# An antibody Fv against a sponge thioredoxin

The target was thioredoxin from Amphimedon queenslandica.

Target sequence: MFITARRDEYDIKDDADFKKRVLENKKPVVVDFHAVWCGPCRDLAPKLSKIVNSRDNKVDLAKVNIDHHQELAVNYGVAAVPTVMLMKDGKMITSFLGLISDKEIEDFVPKE

Starting Fv, with each chain numbered sequentially: VH: EVQLQESGPSLVKPSQTLSLTCSVTGDSITDDVWSWIRKFPGNKLEYMGYIDYEGSSGYHPSLKSRISITRDTSKNQHYLQLSSVTTEDTATYYCANMWDYYWGEGTLVTVSA VL: DIVLTQSPATLSVTPGDSVSLSCRASQSIFKYLHWYQQKSHESPRLLIKYADQLHSGIPSRFSGSGSGTDFTLSINSVETEDFGMYFCQQEFGPTRTFGGGTKLEIK

Structure prediction before any mutation:
Amino acid sequence: MFITARRDEYDIKDDADFKKRVLENKKPVVVDFHAVWCGPCRDLAPKLSKIVNSRDNKVDLAKVNIDHHQELAVNYGVAAVPTVMLMKDGKMITSFLGLISDKEIEDFVPKE
Amino acid sequence: EVQLQESGPSLVKPSQTLSLTCSVTGDSITDDVWSWIRKFPGNKLEYMGYIDYEGSSGYHPSLKSRISITRDTSKNQHYLQLSSVTTEDTATYYCANMWDYYWGEGTLVTVSA
Amino acid sequence: DIVLTQSPATLSVTPGDSVSLSCRASQSIFKYLHWYQQKSHESPRLLIKYADQLHSGIPSRFSGSGSGTDFTLSINSVETEDFGMYFCQQEFGPTRTFGGGTKLEIK
Repeated sequence: MFITARRDEYDIKDDADFKKRVLENKKPVVVDFHAVWCGPCRDLAPKLSKIVNSRDNKVDLAKVNIDHHQELAVNYGVAAVPTVMLMKDGKMITSFLGLISDKEIEDFVPKE
Repeated sequence: EVQLQESGPSLVKPSQTLSLTCSVTGDSITDDVWSWIRKFPGNKLEYMGYIDYEGSSGYHPSLKSRISITRDTSKNQHYLQLSSVTTEDTATYYCANMWDYYWGEGTLVTVSA
Repeated sequence: DIVLTQSPATLSVTPGDSVSLSCRASQSIFKYLHWYQQKSHESPRLLIKYADQLHSGIPSRFSGSGSGTDFTLSINSVETEDFGMYFCQQEFGPTRTFGGGTKLEIK
């Protein structure tokens, strides 16, 4: 029996990785801007992961640590964490800031 | 129940390295983010830095050139090293876990010639 | 760094009085502010998380309010065990910082 790494959820390594896996992705991508010191980020991450996993590989979750990717965070106007963005076809569609309800997260994450 | 205990020398000479140990019982140090905080005479608190689930550390900018926070998961301990100390580093040093908000008892370190 | 300014520095009260302690942030930190109590010879004790969420095991006479830059810790009918130092702490910015503290003392 194999334990398979999830391909729909990943940590962004650099700008080239973000371009390839987020901007050029044919699927919608939920982008979670976070930091390790951020309490609401810690509470949000497993909720996002669970919901994205339920989308049967039709949506990706890209995690961006703002302490490691400061220019990327600045370029997208991230002033606070958690900031979650829905990206499709290289464009930001909508976003939210902070910890929102499970129902609101479910509605935020595309089913297709 | 998580318990935290700081240990190390109570007296350090200027220009030396201050080294402290935080011993953790009741939980694995890989299951939280662990912090060092110090309290100066006059009740000023300073958050010094942390070590995360993966062993990566983040530091207060004013300390970045002389601070190191590390861990030994086999001993369930994490460590503070602060180099080139001066009398301004005299403080009570606490370790704490980030997400359960428990603090150790604290240890006073005096920097004096 | 995000500077937290607490006022007053000292507050002298009689047990049974109700009091409010102020914490003001140098920029908006939304609700990412915590309140701690520290009595003599003890470690800090978390009272309030995220501006207004009472921590488990803390008496209901403690409450918090505010968002953005202005935050208040309220103690309804101070008890003798409440005397000590009170600190606010933010977890919005990349570096966690503390306020200078308010000493609550018996009149």

Every structure here, and every verdict on binding, came from computation rather than measurement.

## CDR-H2 and its neighbours

We began with heavy D52Y and light E91K. D52 rested against target V36, while E91 grazed target W37 through P40. For the complex, this variant was predicted to be affinity-reducing. No reliable pose emerged; added bulk or the reversed charge could have been responsible.

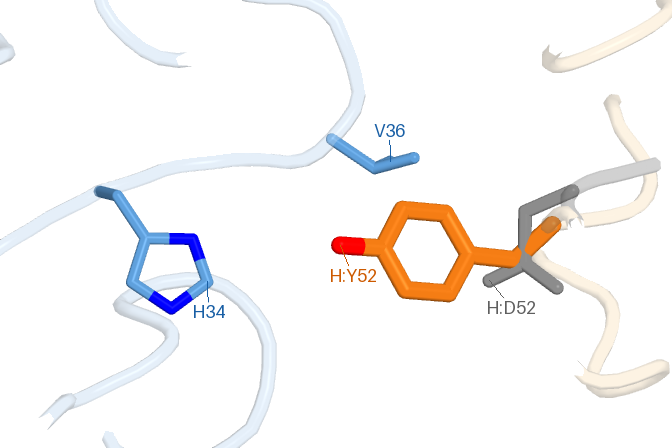
Heavy D52Y near target H34 and V36, with the old side chain gray, the new one orange and target residues blue. Here and below, any dashes link polar atoms that lie close in one sampled model; a bond that most other predictions lack is treated as absent in the text.

Next came heavy D52I with heavy W99D, replacing the aspartate by target V36 and a tryptophan that spanned target W37, C38, G39 and R42. Given these substitutions, the model expected diminished binding. The binder could not be placed with confidence, perhaps because aspartate could not replace that broad aromatic surface.

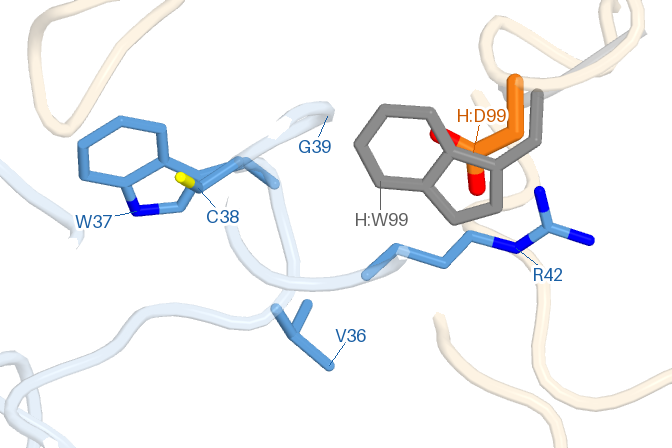
Heavy W99D, superimposed on the baseline pose, with target V36 through G39 and R42.

Then we had heavy Y50L and light R96S. Y50 lay against target V36 and W37, and R96 hydrogen-bonded to the W37 backbone. My read of the prediction: probably a loss in affinity. The pose became uncertain. Leucine lacks the flat ring and serine lacks arginine's reach, so either might have loosened the hold on W37.

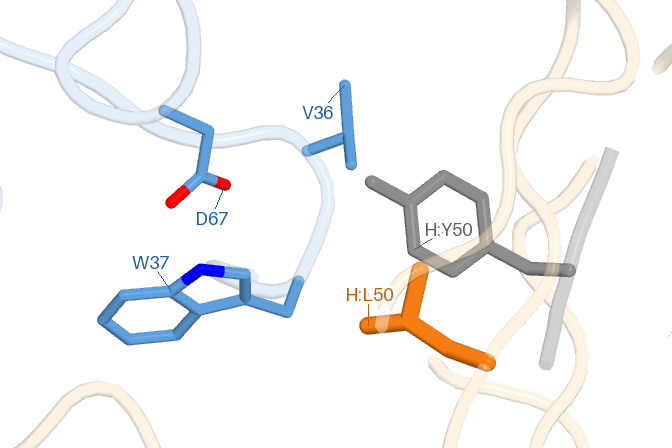
Heavy Y50L with target V36, W37 and D67.

Heavy D52K and light F92L changed the residues touching target V36 and A80, respectively. This pair was modelled as affinity-reducing, with no dependable pose. Aspartate may have suited heavy 52, but none of its replacements had been tested alone.

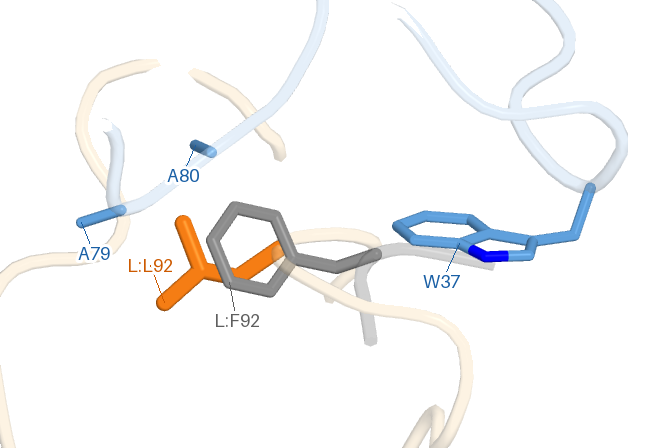
Light F92L with target W37, A79 and A80.

## The rim of the interface

Heavy S57T and light T95F altered positions without any consistent target contact. Here the model expected improved binding, and the variant became the baseline. Neither new residue held a contact either, so the interface did not explain the gain. An effect on loop shape was one possibility.

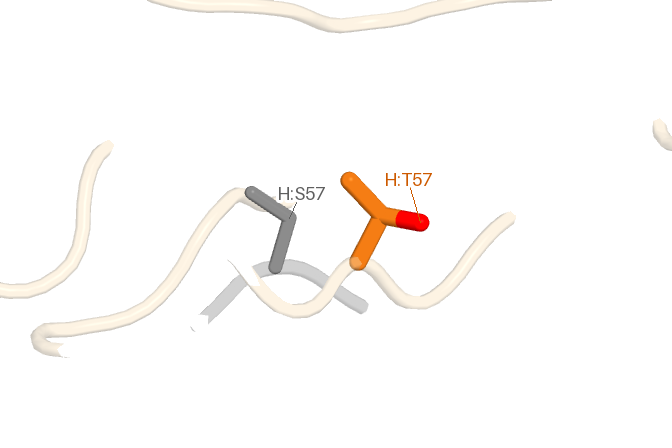
Heavy S57T, with no target residue near enough to draw.

Now consider heavy Y53G with light F92Q. Y53 only brushed target R42, and in this baseline F92 only brushed target W37 and A80. My read: probably no real difference in predicted affinity, so the baseline stayed. G53 made no lasting contact, Q92 skimmed target W37, P40 and V81, and heavy V33 met target V36. Neither ring seemed essential.

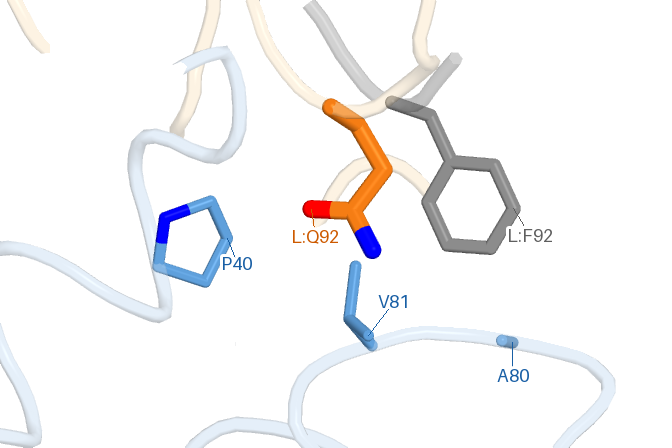
Light F92Q with target P40, A80 and V81.

## Around target W37 and P40

Light Y32I and light P94L replaced a tyrosine against target P40 and a proline against target W37. The variant was predicted to be strongly affinity-reducing, and gave no trustworthy pose. Proline restricts the backbone, so its removal may have unsettled CDR-L3, though Y32I could have contributed.

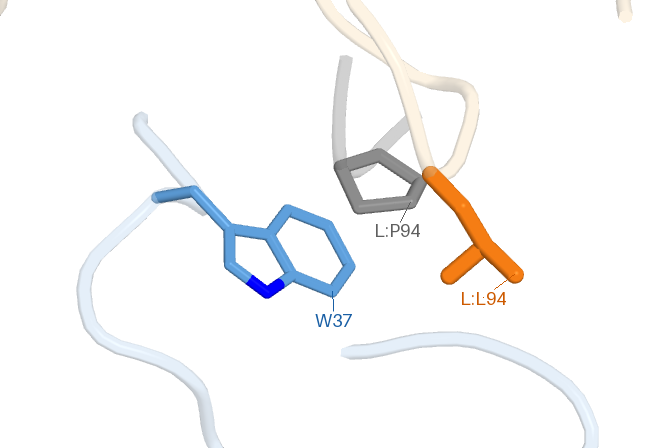
Light P94L, superimposed on the baseline pose, beside target W37.

Heavy M98K, on its own, changed a methionine nestled against target W37. Given this substitution, the model expected greatly diminished binding and could not settle on a pose. Lysine is similarly long and flexible, so the likely problem was its charge in a nonpolar environment.

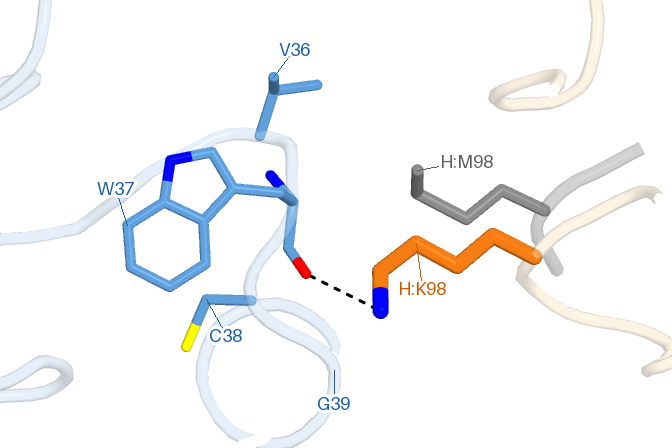
Heavy M98K with target V36 through G39.

Heavy M98F with light R96V altered both the methionine against target W37 and the arginine bonded to that residue's backbone. My read of the prediction: probably a large loss in affinity. No convincing pose remained. Valine's side chain cannot donate a hydrogen bond, and a rigid phenyl ring may have fitted poorly.

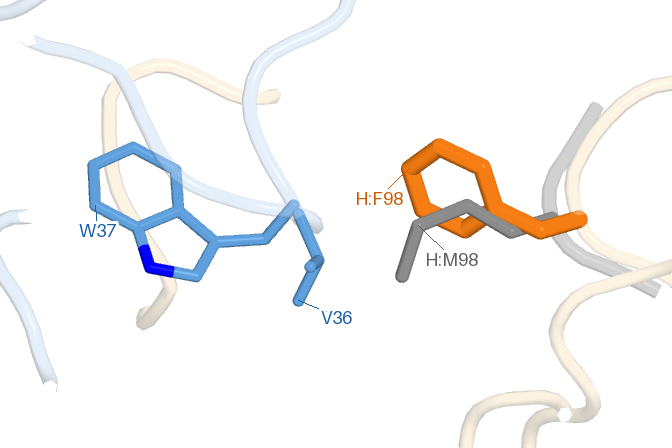
Heavy M98F, superimposed on the baseline pose, with target V36 and W37.

Heavy M98L and light Y32L put leucines where the old residues touched target W37 and P40, respectively. This variant was computed to be affinity-reducing, again without a secure pose. Methionine's unbranched shape may have mattered as well as its hydrophobicity, although the light-chain change clouded that inference.

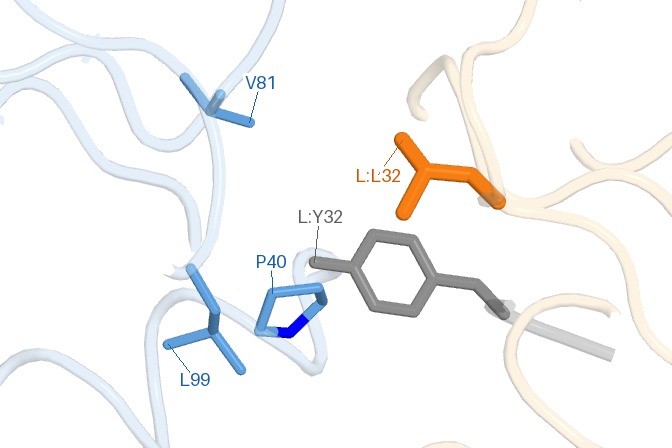
Light Y32L with target P40, V81 and L99.

## From target G39 to H68

Light F30Y and light E91S came next. F30 had no regular target contact, and E91 grazed target G39 and P40. The model expected improved binding, and both substitutions entered the baseline. Y30 stayed clear of the target, but S91 formed a backbone-to-backbone hydrogen bond with G39, and heavy V33 reached target V36. A small, uncharged side chain may have let the loop approach, though serine's contribution was not isolated.

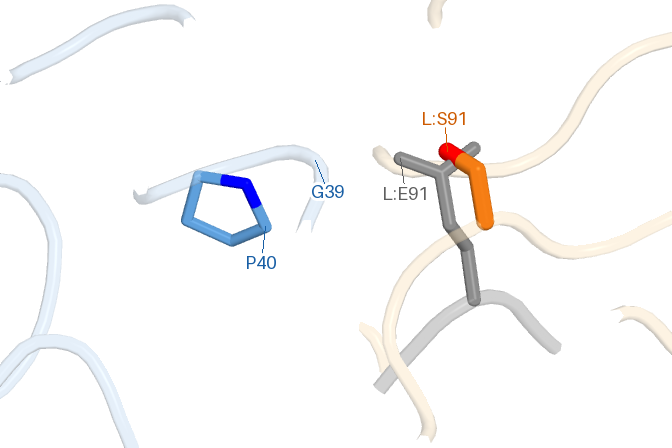
Light E91S with target G39 and P40.

Light S91N and light P94V then replaced the serine bonded to target G39 and the proline against target W37. My read: probably a loss in predicted affinity. Yet both contacts survived, and heavy Y50 gained a hydrogen bond to target D67. The contacts did not account for the decline.

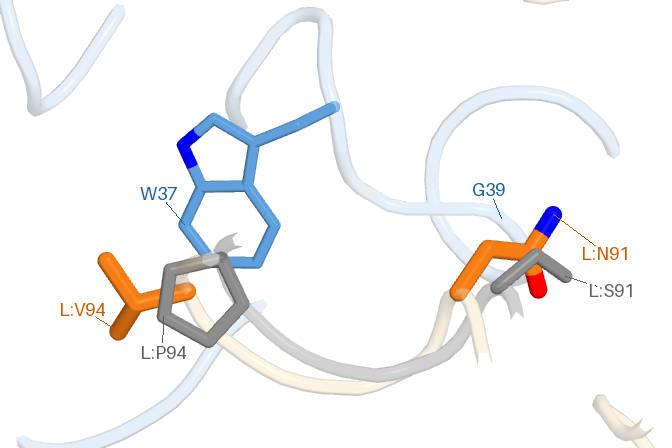
Light S91N and P94V with target W37 and G39.

Heavy M98K returned on this newer baseline, where methionine still touched target W37. It was predicted to be a strongly affinity-reducing change, with no credible pose. The intervening substitutions had apparently made a charge here no more acceptable.

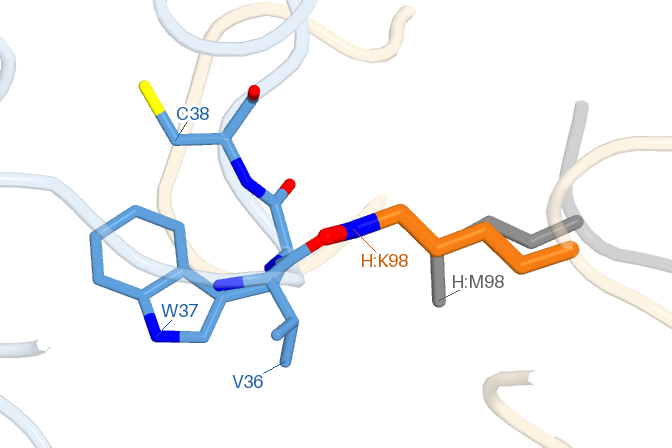
Heavy M98K with target V36, W37 and C38.

Heavy S56D was paired with light P94L. S56 just reached target H68, and P94 sat against target W37. Given this pair, the model expected diminished binding. D56 pressed against H68 and hydrogen-bonded to it, and L94 still touched W37, but heavy V33 lost target V36. An added hydrogen bond had not been enough, perhaps because the proline's rigidity mattered more.

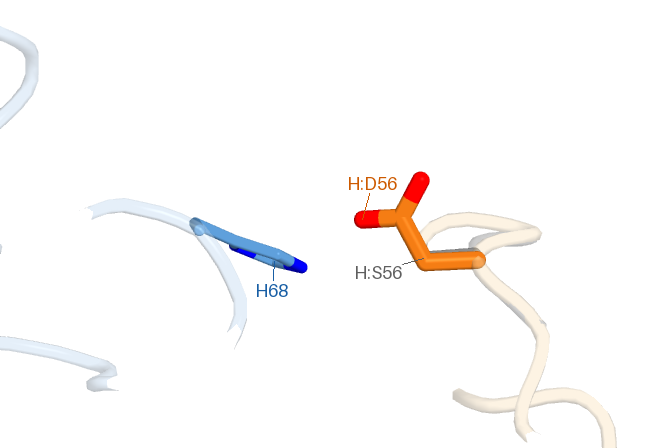
Heavy S56D beside target H68.

## CDR-L1 and the neighbouring loops

Light Y32T, alone, replaced a tyrosine that by now lay against target G39 and P40 and hydrogen-bonded to target D43. My read of the prediction: probably a gain in affinity, and it became the baseline. T32 held no target contact, and heavy V33 lost target V36, so the contacts offered no explanation. Tyrosine was evidently dispensable in this setting.

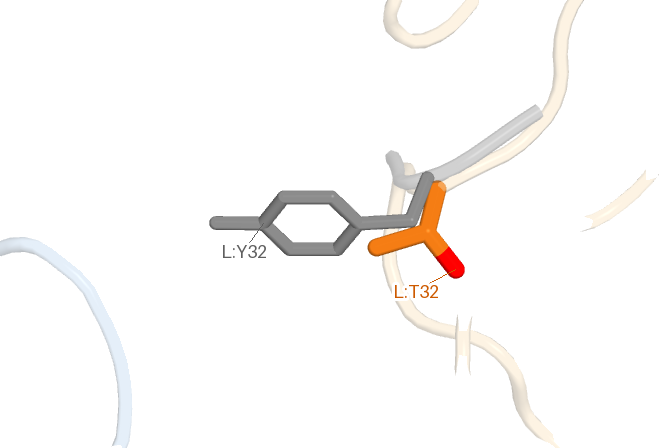
Light Y32T, with the previous binder superimposed on the new pose and no target residue near enough to draw.

Light G93S and light P94F changed adjacent residues, the glycine glancing off target W37 and the proline resting on it. The variant was modelled as strongly affinity-reducing, and its pose was unresolved. Glycine and proline have distinctive backbone preferences, so replacing both may have distorted the turn.

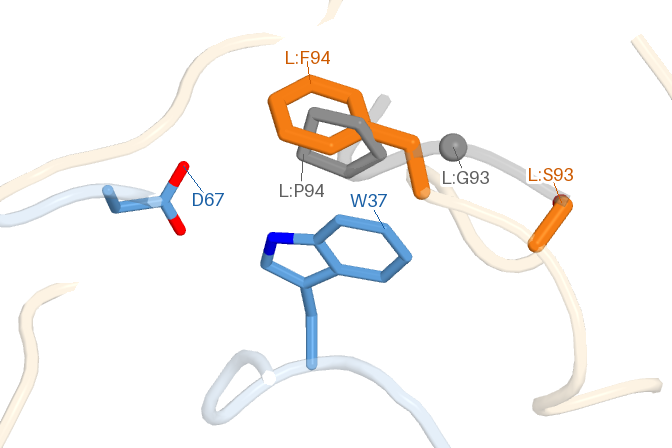
Light P94F and G93S with target W37 and D67.

Heavy Y50L with light G93F replaced a tyrosine against target W37 and the glycine that grazed it. The model expected greatly diminished binding and found no reliable placement. Losing one ring, or crowding another into the turn, could each have disturbed the fit around W37.

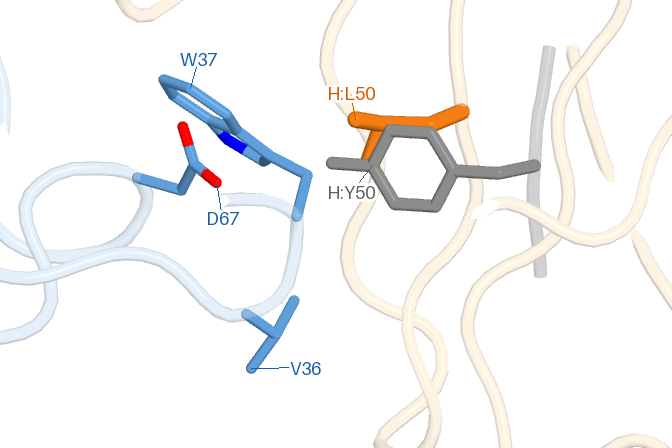
Heavy Y50L with target V36, W37 and D67.

Light Y30I came with light T32Y. In this baseline Y30 leaned on target L97, while T32 had no stable contact. My read: probably a gain in predicted affinity, and both were kept. I30 retained L97, a natural nonpolar partner. The restored Y32 met target P40 and now hydrogen-bonded to the target V81 backbone, while heavy Y50 and Y53 gained target V36. Tyrosine's value may have depended on its neighbours, but the pair could not be separated.

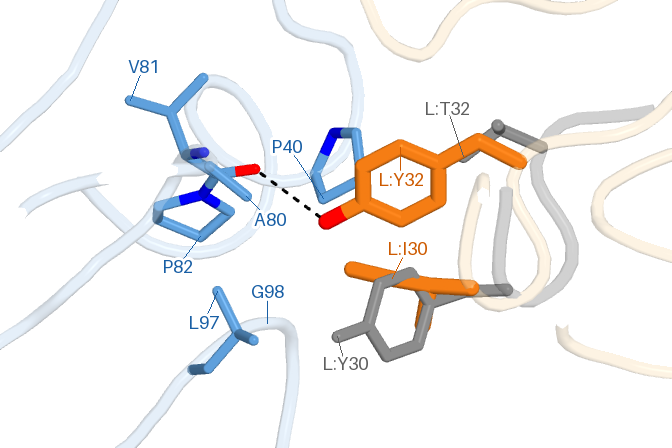
Light T32Y and Y30I with target P40, A80, V81, P82, L97 and G98.

## What this target wants

That variant was the best overall, with a confidently modelled interface and predicted binding far better than the start. Its net substitutions were heavy S57T and light F30I, E91S and T95F.

Final sequence: VH: EVQLQESGPSLVKPSQTLSLTCSVTGDSITDDVWSWIRKFPGNKLEYMGYIDYEGSTGYHPSLKSRISITRDTSKNQHYLQLSSVTTEDTATYYCANMWDYYWGEGTLVTVSA VL: DIVLTQSPATLSVTPGDSVSLSCRASQSIIKYLHWYQQKSHESPRLLIKYADQLHSGIPSRFSGSGSGTDFTLSINSVETEDFGMYFCQQSFGPFRTFGGGTKLEIK

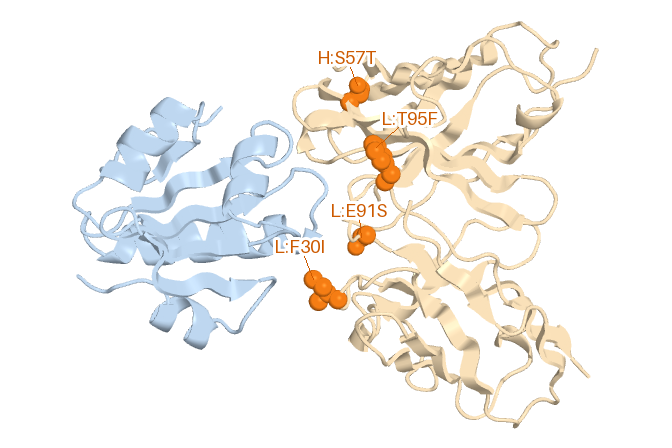
The final complex, with the target pale blue, the binder pale orange and side chains differing from the start as orange spheres.

The predictions favored a largely nonpolar cradle for target W37: aromatics at heavy Y50 and W99, flexible methionine at heavy M98, and proline at light P94, preceded by glycine. Light R96 supplied a long hydrogen-bond donor to the W37 backbone. Heavy W99 also covered target C38, G39 and R42, while heavy Y50, D52 and Y53 met target V36.

On the light side, the favored design set Y32 and Y50 against target P40, F92 against target A80, and nonpolar I30 against target L97, with a small, neutral residue at 91. Light 32 depended on context, and the rings at light 92 and heavy 53 appeared replaceable.

The clearest thing to avoid was lysine at heavy 98. Variants replacing heavy Y50, D52 or W99, or light G93, P94 or R96, also lost predicted affinity, though always with a second substitution present. Extra contacts alone did not guarantee a better prediction; the favored designs all preserved the residues cradling target W37.